# Side-chain swaps in a nanobody against a Rap1a immunity protein

The target was a Rap1a immunity protein domain-containing protein from Sphingomonadales.

Target sequence: MKLKVLIVLAALMGSSNLPASASDTPRFDGKALLQQCDSAEPLIAMSCWSFITGVLEGSLATSAAREEKPIICLPEVYSQRMIRDSVLAWIRLNEQYQPLSSGPLVTQAMRRQFPCNSD

Starting nanobody, numbered sequentially along the chain: QVQLVESGGGLVQAGGSLRLSCAASGRTSSINLVGWFRQAPGKERDIVAAIVIGVGVTYYADSVKGRFTISRDNAKNTVYLQMNSLKPEDTAVYYCNANLNSPGRPSEDSSWGQGTQVTVSS

The two are predicted to dock like this:
Amino acid sequence: MKLKVLIVLAALMGSSNLPASASDTPRFDGKALLQQCDSAEPLIAMSCWSFITGVLEGSLATSAAREEKPIICLPEVYSQRMIRDSVLAWIRLNEQYQPLSSGPLVTQAMRRQFPCNSD
Amino acid sequence: QVQLVESGGGLVQAGGSLRLSCAASGRTSSINLVGWFRQAPGKERDIVAAIVIGVGVTYYADSVKGRFTISRDNAKNTVYLQMNSLKPEDTAVYYCNANLNSPGRPSEDSSWGQGTQVTVSS
């Protein structure tokens, strides 16, 4: 009885690189923002501060361009550190919303921490 | 200071539809973020959809995108979740949460409803 060696050609299936769909979870959510803000790397930590400032300035500029009342009202005396720390404190306390995209999430934190008294 | 009541849950066959309601009472003018969450047995509570009141920005979890629609009726202080093309995986207790705009104590930062059961049979 002669044993025949079967050469099995294993087709190496290459990795399928499917494009990300439009339905994917936002890549920069509140958890990712907190990781940036907590980083010991100075450039990463600066990205957190710049993002938060950008959301604030974008909101104020949009309201002004539309001639609408602002939705975020800073006190007469403030600092960038106070704004950042207030926003991050709110996001940490509201873990259930951390999967939201960071822009809307930071906006909501600012509306909560710096409300406009007239409504 | 805000009370939330969910309704509209029930038993439905796969492919069916349900509309959940989250009716708010109390200091409703302070509400600026409403979210729908769900918790299946033995699992953590996960966000499903959210809406920012006023500006109307919405969020959907990937698992429901294209099937569920969050909306609001400002006159009735009610947020809806229209659930179409339901799957057995959507079976859970659904909760709404409201986040408040006004400064307050930490215990007043958000409010949860009691939940409504949704069961999708195959």
């Amino acid at each position: 009885m002669k044993l025949k060696v079967l050469i099995v050609l294993a087709a190496l299936m290459g990795s399928s690189n499917l494009p990300a769909s439009a339905s994917d979870t936002p890549r920069f959510d509140g958890k990712a923002l907190l990781q940036q803000c907590d980083s010991a790397e100075p450039l990463i930590a600066m990205s957190c501060w710049s993002f938060i400032t950008g959301v604030l300035e974008g909101s104020l500029a949009t309201s002004a361009a539309r001639e609408e009342k602002p939705i975020i009202c800073l006190p007469e005396v403030y600092s960038q550190r106070m704004i950042r720390d207030s926003v991050l404190a709110w996001i940490r306390l509201n873990e259930q919303y951390q999967p939201l995209s960071s822009g809307p999430l930071v906006t909501q934190a600012m509306r909560r921490q710096f409300p406009c008294n007239s409504d | 200071q805000v009370q939330l009541v969910e309704s509209g849950g029930g038993l439905v066959q796969a492919g069916g539809s349900l509309r959940l309601s989250c009716a708010a009472s109390g200091r409703t003018s302070s509400i600026n973020l409403v979210g729908w969450f769900r918790q299946a047995p033995g699992k953590e509570r996960d966000i499903v959809a959210a809406i920012v009141i006023g500006v109307g920005v919405t969020y959907y979890a990937d698992s429901v995108k294209g099937r569920f629609t969050i909306s609001r009726d400002n006159a009735k202080n009610t947020v809806y979740l229209q659930m179409n093309s339901l799957k057995p995986e959507d079976t859970a207790v659904y909760y709404c949460n409201a986040n408040l705009n006004s400064p307050g104590r930490p215990s007043e930062d958000s409010s949860w409803g009691q939940g409504t059961q949704v069961t999708v049979s195959s």

All structures and binding effects described here were computed, not measured.

## G35E

The swap G35E, in the binder's CDR1, was predicted to diminish binding. Neither the starting nanobody nor this candidate could be placed reliably on the target, so contacts offered no explanation. The starting design remained the parent sequence.

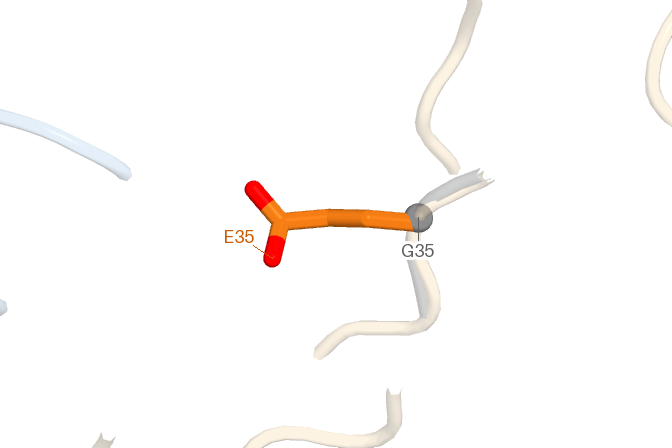
G35E, with the old binder laid onto the new pose and no target residue near enough to draw; close-ups show the old side chain in gray, the new in orange and target residues in blue. In every panel, a dashed line is a polar contact in that particular model; the text goes by what most predictions agree on, which may be fewer bonds.

## Y59R

In CDR2, Y59R was also expected to hurt. It exchanged an aromatic ring for a flexible, positively charged side chain, but the binding pose was uncertain with either, leaving the cause unknown.

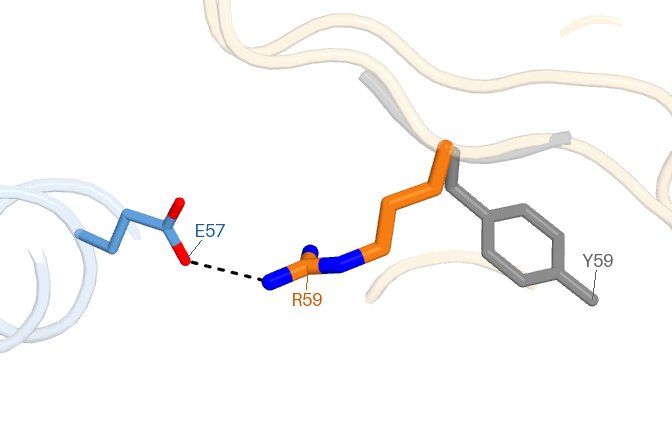
Y59R near target Glu57, with the old binder laid onto the new pose.

## L33I

The CDR1 swap L33I was predicted to boost binding greatly. A well-defined complex emerged, with binder Ile33 nestled against target Tyr97, Leu100 and Gln108. Isoleucine is as large and hydrophobic as leucine but branches closer to the backbone, a shape that may have fitted this largely nonpolar patch better. This candidate became the parent sequence.

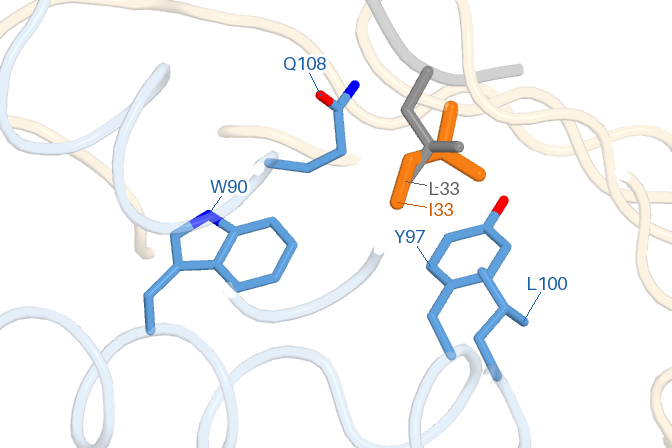
L33I with target Trp90, Tyr97, Leu100 and Gln108.

## N32K

One residue earlier, N32K was expected to hurt badly. Binder Asn32 had rested against target Gln108, hydrogen bonding to it through both backbone and side chain. With lysine, the model no longer settled on a pose. A long, positive side chain was probably a poor substitute for a compact amide, particularly near target Arg111 and Arg112.

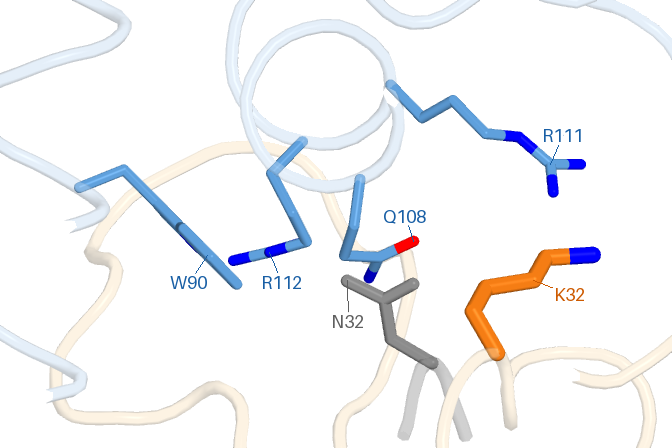
N32K with target Trp90, Gln108, Arg111 and Arg112.

## P103G

A large boost in binding was predicted for P103G, in CDR3. Both proline and glycine only grazed target Arg112, and the differences lay nearby. Binder Asn101 gained a hydrogen bond to the backbone of target Arg111, and binder Pro106 came to rest on target Leu93, although the backbone of binder Ser102 lost its bond to Arg112.

Proline restricts the backbone, whereas glycine permits unusual angles, so the swap plausibly let the loop settle more favorably. The parent sequence now carried L33I+P103G.

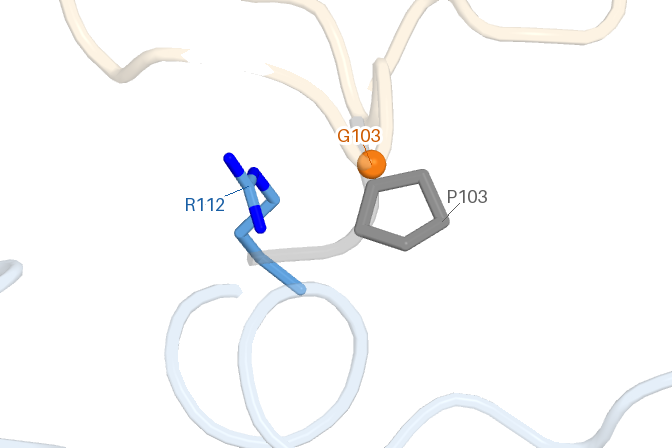
P103G beside target Arg112.

## G35F

G35F was predicted to diminish binding sharply. In the parent sequence, the backbone of binder Gly35 hydrogen bonded to target Tyr97, whereas the candidate had no dependable pose. Such a close approach may have left no room for a side chain, which would also fit the earlier result with glutamate.

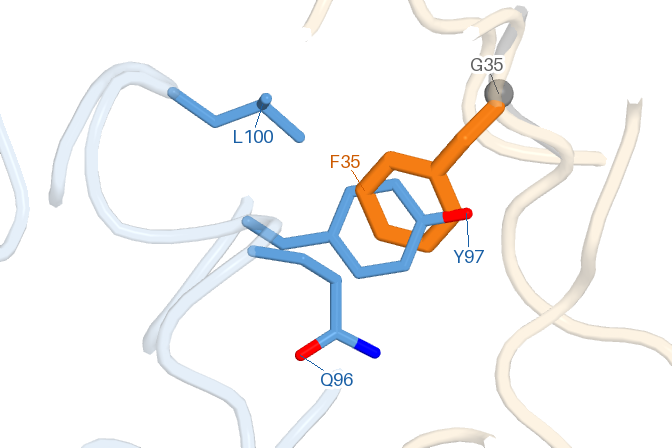
G35F, laid onto the earlier design's pose, with target Gln96, Tyr97 and Leu100.

## N101L

The CDR3 swap N101L left predicted binding about the same. Binder Asn101 had lain against target Arg112 and hydrogen bonded to the backbone of target Arg111. Leucine gave up that bond but leaned on both arginines. Arginine has a hydrocarbon stem beneath its charged tip, so nonpolar contact may have compensated. With no clear gain, the parent sequence kept asparagine.

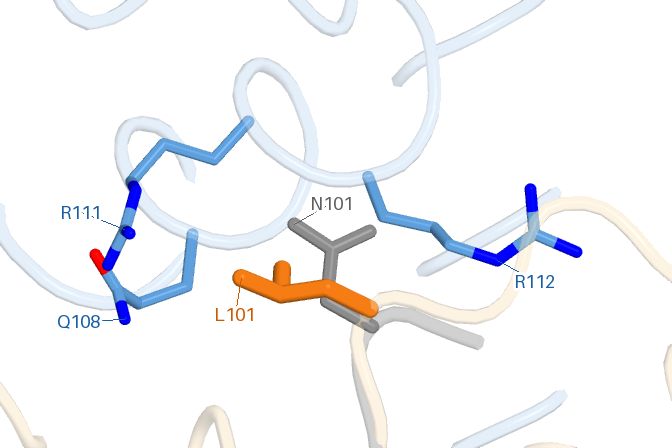
N101L with target Gln108, Arg111 and Arg112.

## N101T

At the same position, N101T was expected to hurt. Threonine lacked the bond to target Arg111 and scarcely reached target Arg112, and the backbone of binder Gly104 lost its hydrogen bond to Arg112. Shorter than asparagine or leucine, threonine apparently supplied neither the polar contact of one nor the packing of the other.

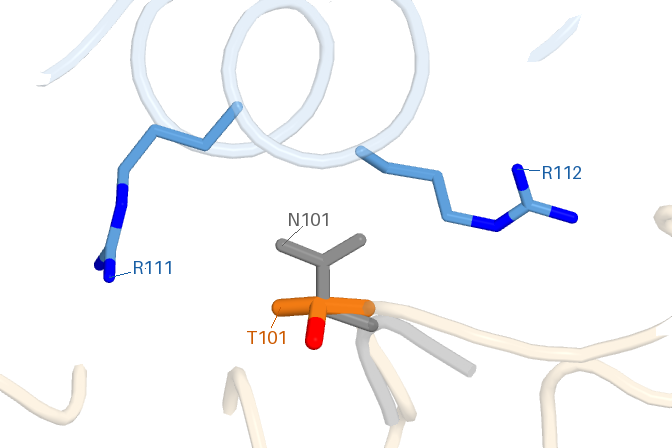
N101T with target Arg111 and Arg112.

## N32T

Binding was predicted to diminish with N32T. Threonine only brushed target Gln108, without the hydrogen bonds that binder Asn32 had made. The backbone of binder Ile53 also lost its bonds to target Gln108 and Arg111, and binder Asn101 lost its bond to Arg111. Taken with the lysine result, this suggested that asparagine's reach and amide group helped seat all three binding loops against the target helix.

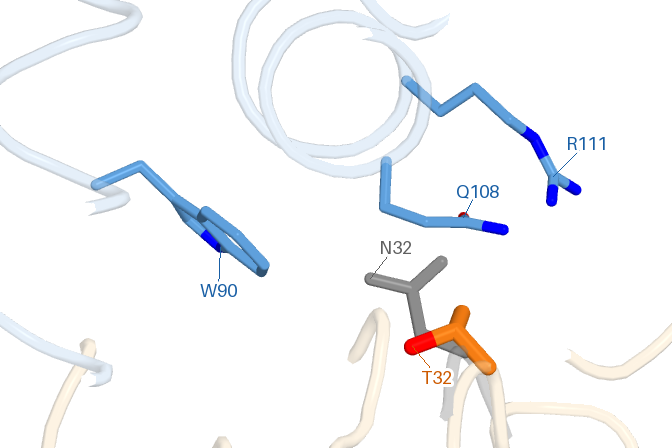
N32T with target Trp90, Gln108 and Arg111.

## Y59H

Y59H was expected neither to help nor to hurt appreciably. Binder Tyr59 had covered the target loop residues Arg27, Pro99 and Leu100. Histidine kept Pro99 and Leu100 but lost Arg27, and binder Asn101 lost its bond to the backbone of target Arg111. A smaller flat ring seemed to preserve the packing that mattered. Tyrosine stayed in the parent sequence.

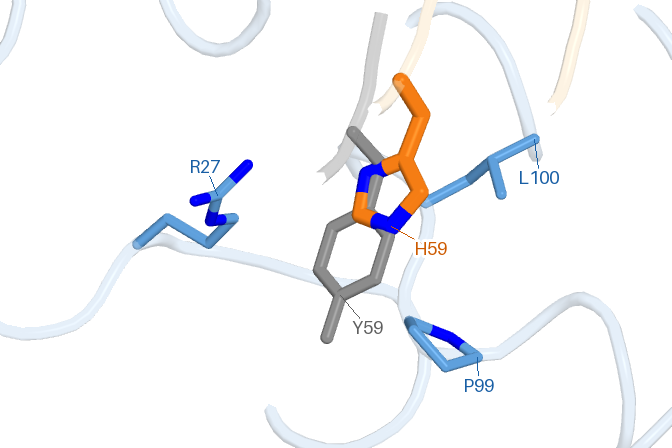
Y59H with target Arg27, Pro99 and Leu100.

## G103D

For G103D, the prediction was greatly diminished binding. Binder Gly103 had made only glancing contact with target Arg112, and with aspartate the complex could not be modelled with confidence. A negative charge beside an arginine might seem attractive, but glycine's advantage over both aspartate and proline suggested that the loop needed flexibility or minimal bulk here.

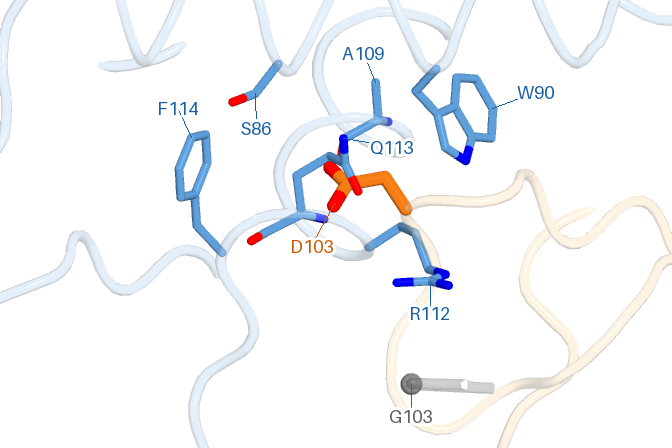
G103D, laid onto the earlier design's pose, with target Ser86, Trp90, Ala109, Arg112, Gln113 and Phe114.

## S110F

Farther along CDR3, S110F was expected to hurt. Binder Ser110 had lightly touched target Gln96, while phenylalanine found no consistent partner on the target. The ring thus added hydrophobic surface without steady packing, although so small a change in contacts did not fully explain the outcome.

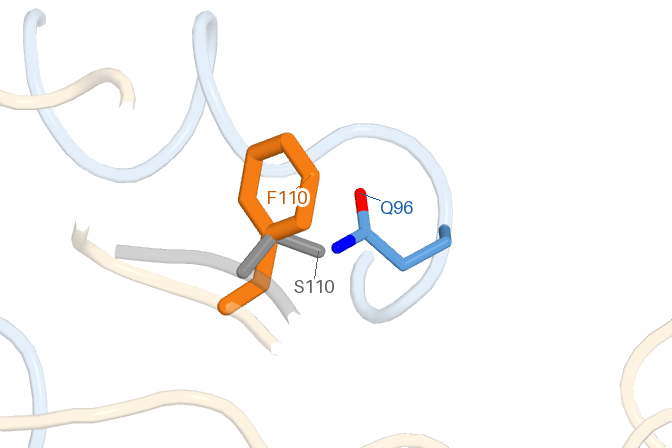
S110F beside target Gln96.

## Y59Q

Y59Q was predicted to diminish binding severely. Glutamine kept tyrosine's contact with target Leu100 and hydrogen bonded to the backbone and side chain of target Ser101, but lost target Arg27 and Pro99. Elsewhere, binder Ile47 gained contact with Leu100, and the backbone of binder Tyr60 bonded to Arg27.

Meanwhile, binder Ala50 drew away from target Tyr97, and binder Asp109 stopped pressing against target Arg112. The interface appeared to have shifted without a ring at position 59, and the new hydrogen bonds did not make up for it.

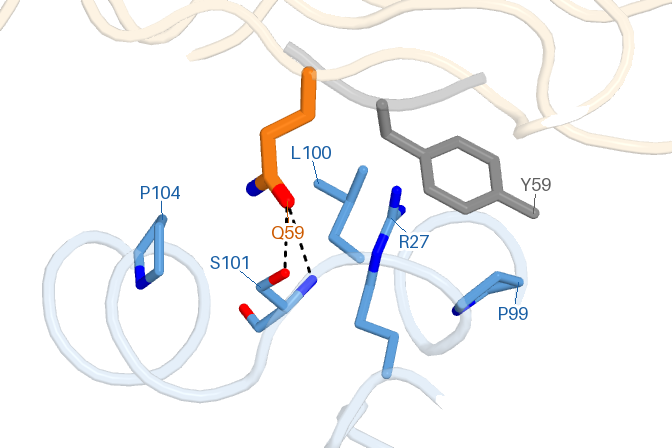
Y59Q with target Arg27, Pro99, Leu100, Ser101 and Pro104.

## N101Y

The swap N101Y was expected to hurt considerably. Tyrosine lay against target Arg111 and Arg112, and bonded to the Arg111 side chain where asparagine had bonded to its backbone. The backbone of binder Ser102 also regained its bond to Arg112.

In CDR2, however, binder Ala50 lost contact with target Leu100, and binder Ile53 lost its backbone bond to target Gln108. Since leucine had been tolerated, the larger ring may have levered the binder out of position.

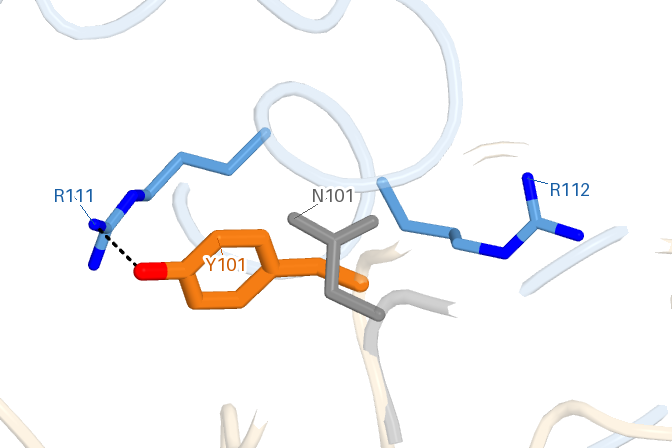
N101Y with target Arg111 and Arg112.

## G54Q

In CDR2, G54Q was predicted to diminish binding. Binder Gly54 had only skimmed target Arg111, whereas glutamine lay against it and formed a hydrogen bond. Yet the backbone of binder Ile53 lost its bonds to target Gln108 and Arg111, and that of binder Asn32 lost its bond to Gln108. Glycine probably allowed a close backbone approach worth more than the added side-chain contact.

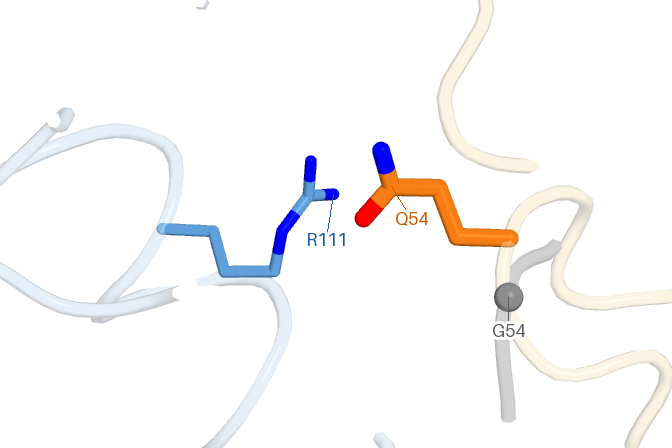
G54Q beside target Arg111.

## P106W

A steep fall in binding was predicted for P106W, in CDR3. Binder Pro106 had sat on target Leu93. Tryptophan instead met target Ser86 and Gln113, hydrogen bonding to the latter. Target Arg112 lost both its bond to the backbone of binder Gly104 and its packing with binder Asp109. Replacing a compact, rigid residue with a bulky one likely rearranged the loop around that arginine.

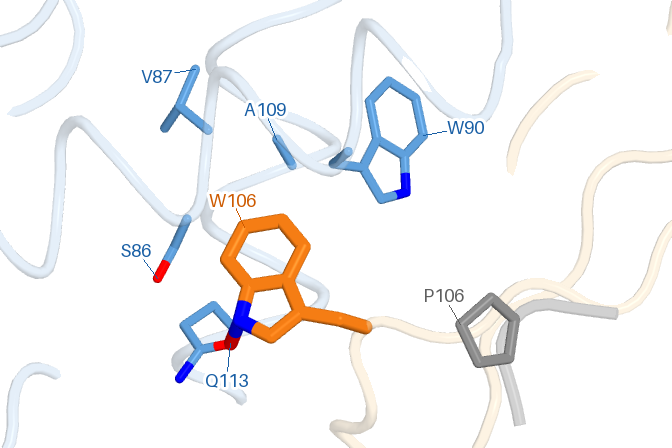
P106W with target Ser86, Val87, Trp90, Ala109 and Gln113, with the old binder laid onto the new pose.

## Y59N

Y59N was expected to hurt greatly. Binder Tyr59 had spanned target Arg27, Pro99 and Leu100, but asparagine left the binder without a trustworthy pose. Only histidine had matched tyrosine here, while arginine, glutamine and asparagine had each fared worse than their parent sequences. This pattern suggested that the target loop favored a flat aromatic surface.

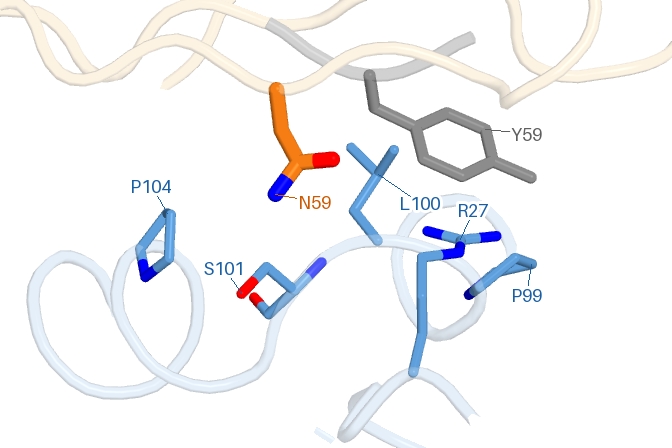
Y59N with target Arg27, Pro99, Leu100, Ser101 and Pro104.

## The resulting design

The best design overall was L33I+P103G. It had a confidently modelled interface and was predicted to bind far better than the starting nanobody.

Final sequence: QVQLVESGGGLVQAGGSLRLSCAASGRTSSINIVGWFRQAPGKERDIVAAIVIGVGVTYYADSVKGRFTISRDNAKNTVYLQMNSLKPEDTAVYYCNANLNSGGRPSEDSSWGQGTQVTVSS

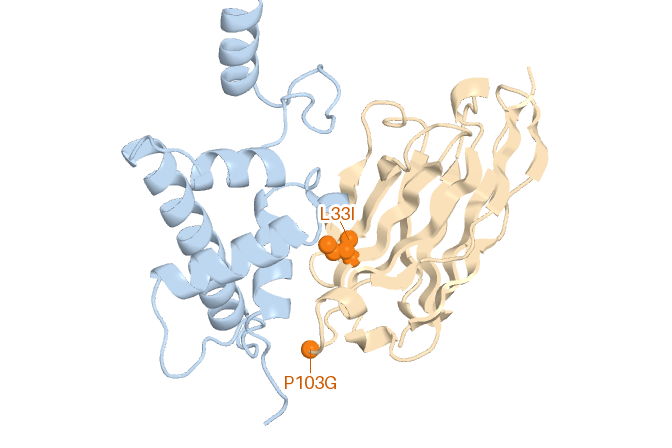
The whole final complex, with the target in pale blue, the binder in pale orange and the side chains at binder positions 33 and 103, which differ from the start, as orange spheres.

## What this target wants from a binder

Around target Tyr97, Pro99 and Leu100, the predictions favored close, largely nonpolar packing: isoleucine at binder position 33, glycine at 35, and an aromatic tyrosine or histidine at 59. Binder Phe37, Ile47, Ala50, Asn97 and Asn99 also contacted Tyr97, though none was varied.

At target Gln108 and Arg111, they favored the hydrogen bonds made by binder Asn32 and the backbone of binder Ile53, with glycine at 54. Beside target Arg111 and Arg112, binder position 101 suited a medium-sized asparagine or leucine. CDR3 did best with glycine at 103 and proline at 106, the latter against target Leu93. In this arrangement, target Arg112 hydrogen bonded to the backbone of binder Gly104 and formed a salt bridge with binder Asp109.

The predictions argued against adding side chains at binder glycines 35, 54 and 103, placing large rings at 101, 106 or 110, losing the ring at 59, or replacing Asn32 with lysine or threonine. Above all, they favored preserving the fit of the whole interface, because swaps that gained a local hydrogen bond while disturbing contacts elsewhere were repeatedly expected to hurt.